Client: The target is a PC4/YdbC family ssDNA-binding protein from Parvimonas, possibly just one domain: MEKKINKEETGEFKFIIEKNLLILSQNEDWNKELNLVSWNDRKAKFDIRNWKNDYKRLTKGITLTSEELKTILVNADNLLRIIEELEKEK

The starting binder is a nanobody, numbered sequentially along its chain: QVQLAESGGGLVQPGGSLRLSCSASGGDFSSNIYGWYRQAPGKQRELVASISGLLGDITNYADSVKGRFTISRDNVEKRVYLEMNNLKPEDTAVYYCNAKAGGKNYWGQGTQVTVSS

Folding the sequences together gives this model.
Amino acid sequence: MEKKINKEETGEFKFIIEKNLLILSQNEDWNKELNLVSWNDRKAKFDIRNWKNDYKRLTKGITLTSEELKTILVNADNLLRIIEELEKEK
Amino acid sequence: QVQLAESGGGLVQPGGSLRLSCSASGGDFSSNIYGWYRQAPGKQRELVASISGLLGDITNYADSVKGRFTISRDNVEKRVYLEMNNLKPEDTAVYYCNAKAGGKNYWGQGTQVTVSS
């Protein structure tokens, strides 16, 4: 069962970004990023969310285990085909 | 700890080209996120381009530079580049190399680019 954590529901959290991996998109002073993040001193997980560029603010996001991310990656060809089909209808 | 040093700035006429270079030392070069930012007099520092590389080169560009600027990197030489083509007076600014590593931003000293007729 995935445990969701955000500042507004539980008060103060602790996080450590162990690795900065990808910028998925950028909009002014906010970046949507994929990072390796430890929440509340727990084992780091893959994490997708918006971060202010200085990392002092963040939005709600989602964590992924290594197994969950691997499931996405091994299906990349199918996902890319679906993306291509969606872009044709624009 | 990441240390960054920019070079390649200068004075160029409108329509001209420049190539900025940023040498990076410290950390694992290929796993860091790199970017170029710029700051014009009286304005806030703004993102120009970024490149993230752990899974391959993923690039992002500010709308104002799309199609004219290209970010790239050389993992062997540990350098990040910004190729700037069709330069305009509004591109005049100090350009800064940036690295994101371990939840921290690292910055170079900046290099001046001036586009003037």

Where does it sit?

Consultant: Mainly on the target's strand from Asn20 to Gln26 and the loop holding Asn53 and Tyr55. All structures here are computed, and the effect of each change is inferred from those predictions rather than measured.

Client: The binder's Ile33, in CDR1, rests against target Asn20, Leu21, Leu22 and Ile23. How does I33A alter recognition?

Consultant: Predicted recognition worsens, and the variant has no reliable placement. Alanine is probably too small to cover this largely hydrophobic stretch.

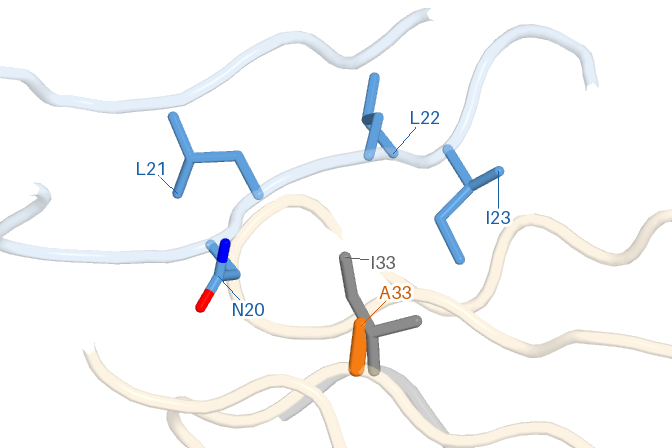
I33A beside target Asn20 to Ile23, with the old side chain gray, the new one orange and target residues blue. Here and below, any dashes link polar atoms that lie close in one sampled model; the text follows the consensus of the predictions, so the two can differ.

Client: In CDR2, Ser52 touches target Leu22 and hydrogen-bonds to the backbone of target Ile23, while Leu55 makes no lasting contact. Is the S52I plus L55F variant a stronger binder?

Consultant: No, it is predicted to be weaker, with an uncertain pose. Losing serine's hydroxyl may matter, but the two effects cannot be separated.

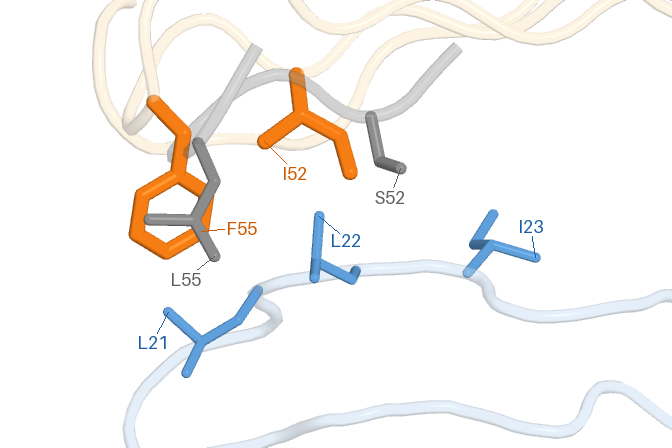
S52I and L55F with target Leu21, Leu22 and Ile23.

Client: Take S52F alone, replacing that same hydrogen-bonding serine. What is the consequence?

Consultant: Decline, as modelled. No convincing pose emerges. A small hydroxyl seems to suit a spot so near the target's backbone, whereas phenylalanine is bulky and cannot supply the bond.

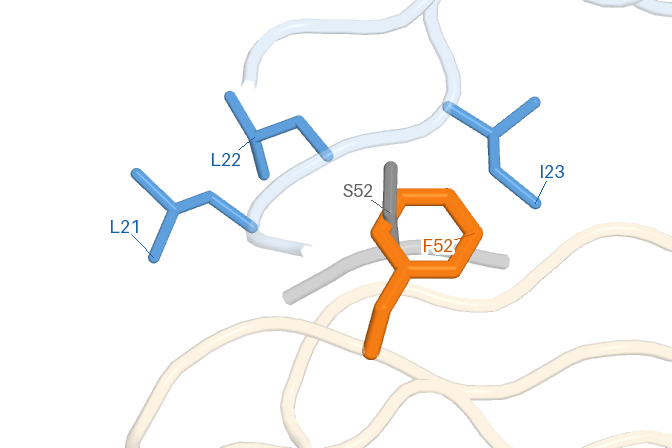
S52F with target Leu21, Leu22 and Ile23.

Client: Ser31 in CDR1 only grazes target Lys19 and Asn20. Any penalty from S31V?

Consultant: None; it's a large predicted bonus, and this becomes the best design so far. The contacts don't explain it: Val31 has no consistent partner, and the binder's Asn60 loses its hydrogen bond to the backbone of target Ile23. Valine might help shape the loop.

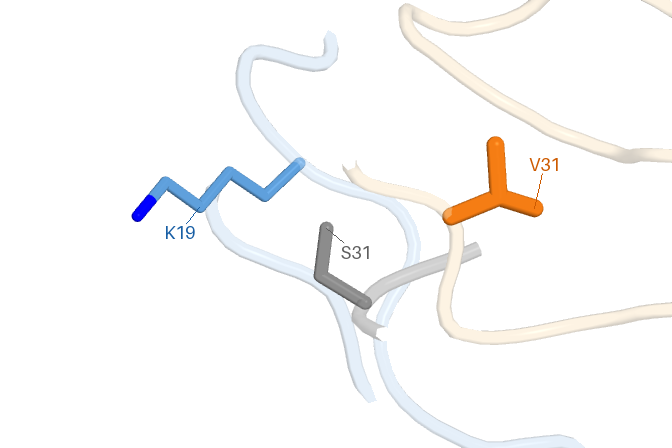
S31V near target Lys19.

Client: With Val31 carried forward, how does I33R alter recognition, given the isoleucine's packing on target Asn20 to Ile23?

Consultant: Predicted recognition worsens sharply, leaving no trustworthy pose. A long, charged side chain is probably a poor match for those leucines and isoleucine.

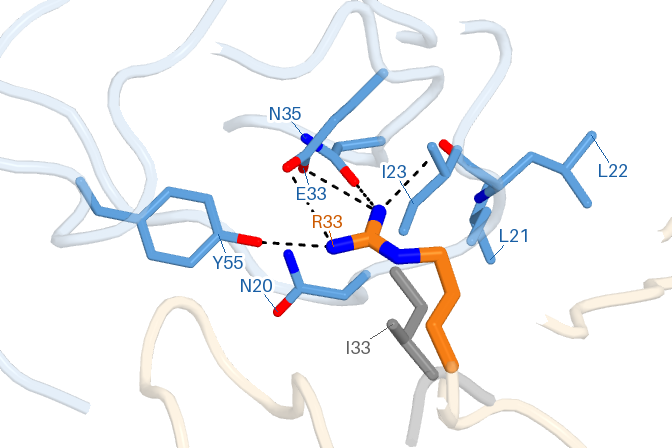
I33R with target Asn20 to Ile23, Glu33, Asn35 and Tyr55.

Client: Ala101 in CDR3 just brushes target Asn20. Is the A101P variant stronger?

Consultant: No, it is expected to be much weaker, and its position is unresolved. Proline restricts the backbone and may misplace the neighbouring binder residues that grip the target.

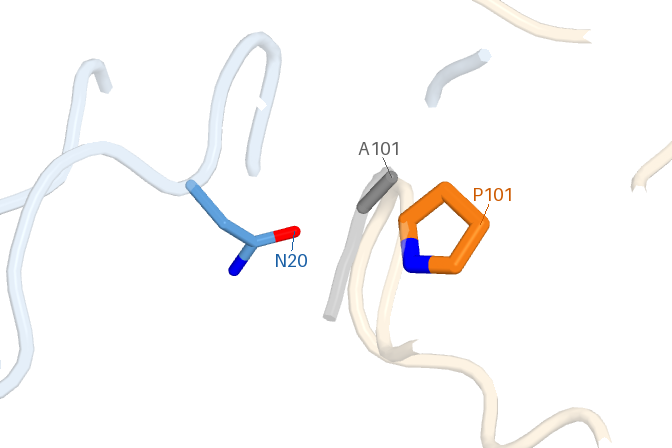
A101P near target Asn20.

Client: The backbone of Gly103, also in CDR3, hydrogen-bonds to target Asn20. A verdict on G103A?

Consultant: Decline, in the prediction. The pose shifts, and Ala103 leans on target Tyr55 instead. The binder's Leu47 gains a backbone hydrogen bond to target Gln26, and its Lys100 a salt bridge with target Glu33. However, binder Tyr37 and Ser50 lose hydrogen bonds to target Asn53 and Gln26 respectively, and binder Ser52 leaves target Leu22. The new contacts apparently don't repay those losses.

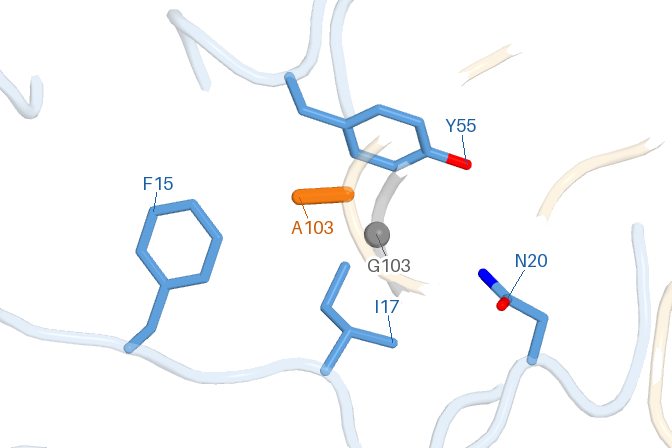
G103A with target Phe15, Ile17, Asn20 and Tyr55.

Client: Any penalty from I33L, at the isoleucine lying across target Asn20 to Ile23?

Consultant: Yes, a large predicted penalty, although leucine touches the same residues. The contacts alone give no reason; isoleucine's branching close to the backbone may fit better.

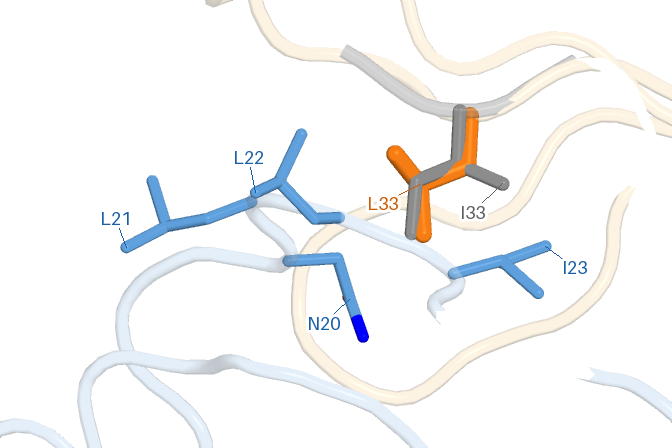
I33L against target Asn20 to Ile23.

Client: How does I33N, at that same packed position, alter recognition?

Consultant: Modelled recognition worsens greatly. The asparagine keeps target Asn20 and Ile23 but loses Leu21 and Leu22, and the binder's Lys100 stops touching target Asn20. Together, these variants suggest the position needs both isoleucine's hydrophobicity and its shape.

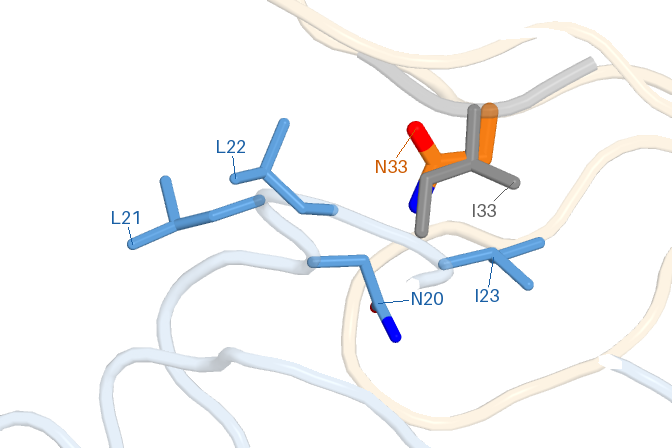
I33N against target Asn20 to Ile23.

Client: Asn105 in CDR3 hydrogen-bonds to the backbone of target Asn53. Is the N105L variant stronger?

Consultant: No, it is predicted to be far weaker, without a dependable pose. Leucine is similar in size but has no polar group, so the missing bond is a likely cause.

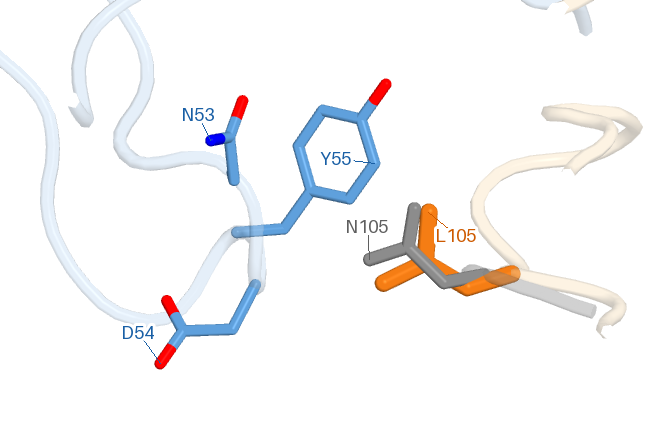
N105L near target Asn53, Asp54 and Tyr55.

Client: Lys100 in CDR3 lies against target Asn20, Ile23 and Tyr55, and hydrogen-bonds to both the side chain and backbone of target Asn53. A verdict on K100D combined with S52F, which replaces the serine bonded to target Ile23?

Consultant: Decline, a steep one as computed, with no settled pose. Phe52 is unfavorable alone, so aspartate's share is unclear, though it shortens the side chain and reverses its charge.

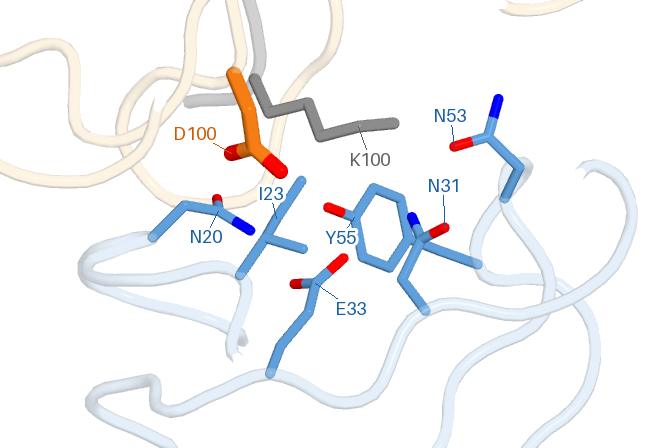
K100D, with the variant laid onto the earlier design's pose, among target Asn20, Ile23, Glu33, Asn53 and Tyr55.

Client: Any penalty from A101G, at the alanine skimming target Asn20?

Consultant: Yes, a heavy predicted penalty, and the placement is doubtful. Since both flexible glycine and rigid proline fare poorly, alanine probably helps hold CDR3 in shape.

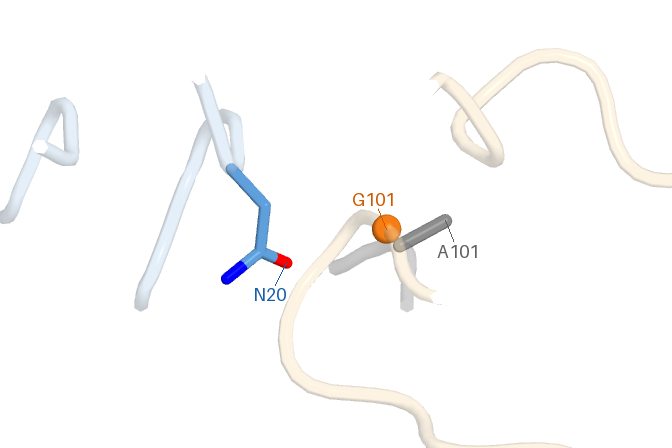
A101G near target Asn20.

Client: Asn32 in CDR1 hydrogen-bonds to the backbone of target Asn20 and touches target Leu21. How does N32Q alter recognition when paired with S52I, at the serine contacting target Leu22 and Ile23?

Consultant: Predicted recognition worsens badly, and no clear pose remains. Either change could be responsible, though this fits the earlier signs that bulk at binder position 52 is unwelcome.

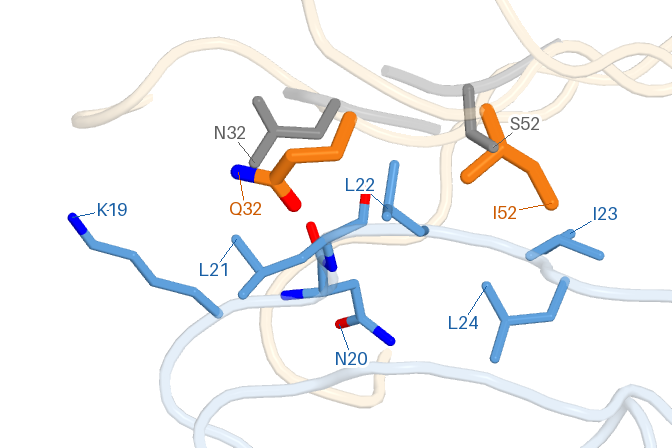
N32Q and S52I, with the variant laid onto the earlier design's pose, beside target Lys19 to Leu24.

Client: Is K100N alone a stronger binder, replacing the lysine that spans target Asn20, Ile23, Asn53 and Tyr55?

Consultant: No, it is modelled as much weaker and cannot be placed reliably. Asparagine can hydrogen-bond, so polarity alone seems insufficient. Lysine's reach, positive charge or both probably matter.

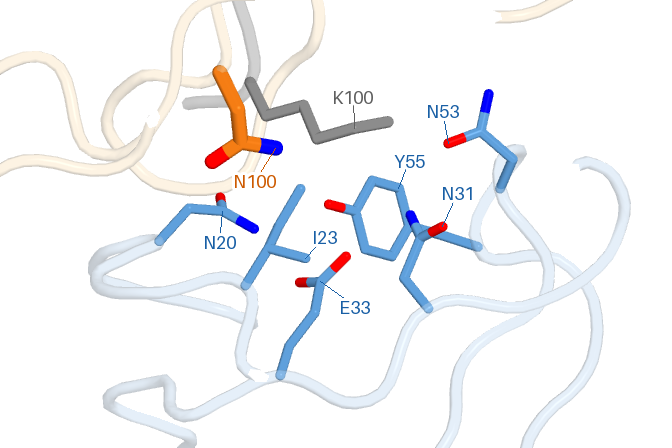
K100N, with the variant laid onto the earlier design's pose, among target Asn20, Ile23, Glu33, Asn53 and Tyr55.

Client: Asn32 contacts target Asn20 and Leu21, and Gly102 in CDR3 bonds to target Asn20 through its backbone. What is the consequence of N32T with G102T?

Consultant: None, or close to it, in the prediction, so the best design so far stands. Thr32 makes no regular contact, while Thr102 keeps the backbone bond, which needs no particular side chain. Asn32's contacts may be dispensable, unless the two changes offset each other.

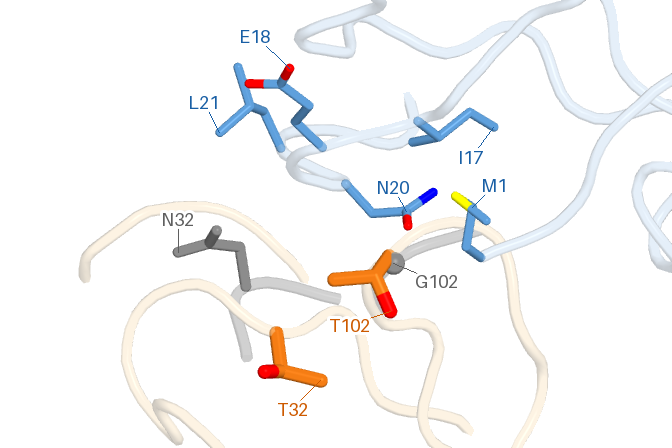
N32T and G102T with target Ile17, Glu18, Asn20 and Leu21.

Client: Ile58 in CDR2 now only grazes target Ile23, and Gly103 has its backbone bond to target Asn20. Any penalty from I58T with G103N?

Consultant: None; it's a predicted bonus, and both changes are kept. Thr58 merely brushes target Leu22 and Ile23. Asn103 trades the old bond for hydrogen bonds to the backbones of target Phe15 and Ile17, and rests against Phe15. The binder's Gly53 gains a backbone-to-backbone bond with target Leu21, while its Lys100 stops touching target Asn20. Asparagine's amide can engage exposed backbone as alanine's methyl cannot, which plausibly helps, but neither change is tested alone.

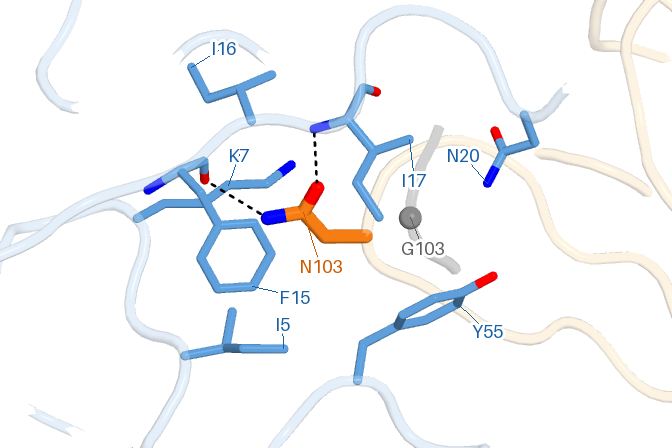
G103N with target Phe15, Ile16, Ile17, Asn20 and Tyr55.

Client: Which design is best overall?

Consultant: The one carrying S31V, I58T and G103N. It is predicted to bind far better than the start, with moderate confidence in its interface: QVQLAESGGGLVQPGGSLRLSCSASGGDFSVNIYGWYRQAPGKQRELVASISGLLGDTTNYADSVKGRFTISRDNVEKRVYLEMNNLKPEDTAVYYCNAKAGNKNYWGQGTQVTVSS

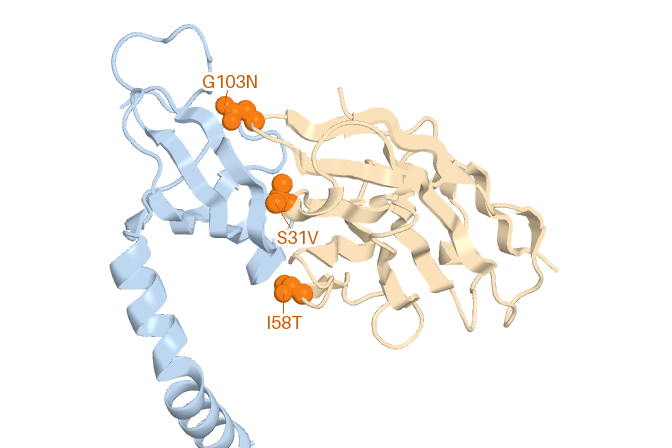
The whole final complex, with the target pale blue, the binder pale orange and side chains that differ from the start as orange spheres.

Client: So what does this target want from a binder?

Consultant: The predictions favor close hydrophobic packing surrounded by hydrogen bonds, many to the target's backbone. On the binder, that means Ile33 across target Asn20 to Ile23, a small hydroxyl-bearing Ser52 beside target Ile23, and long, positive Lys100 with polar Asn105 at target Asn53. In the framework, Tyr37 also meets target Asn53, while Leu47, Ser50 and Asn60 surround target Gln26, though none of these is varied.

They also favor binder Val31, for reasons that remain unclear, and Asn103 reaching target Phe15 and Ile17, at least alongside Thr58. Binder positions 32 and 102 tolerate threonine together. The changes to avoid in the binder are replacing Ile33, even with leucine, putting bulky hydrophobic residues at 52, shortening Lys100, placing proline or glycine at 101, alanine at 103, or leucine at 105.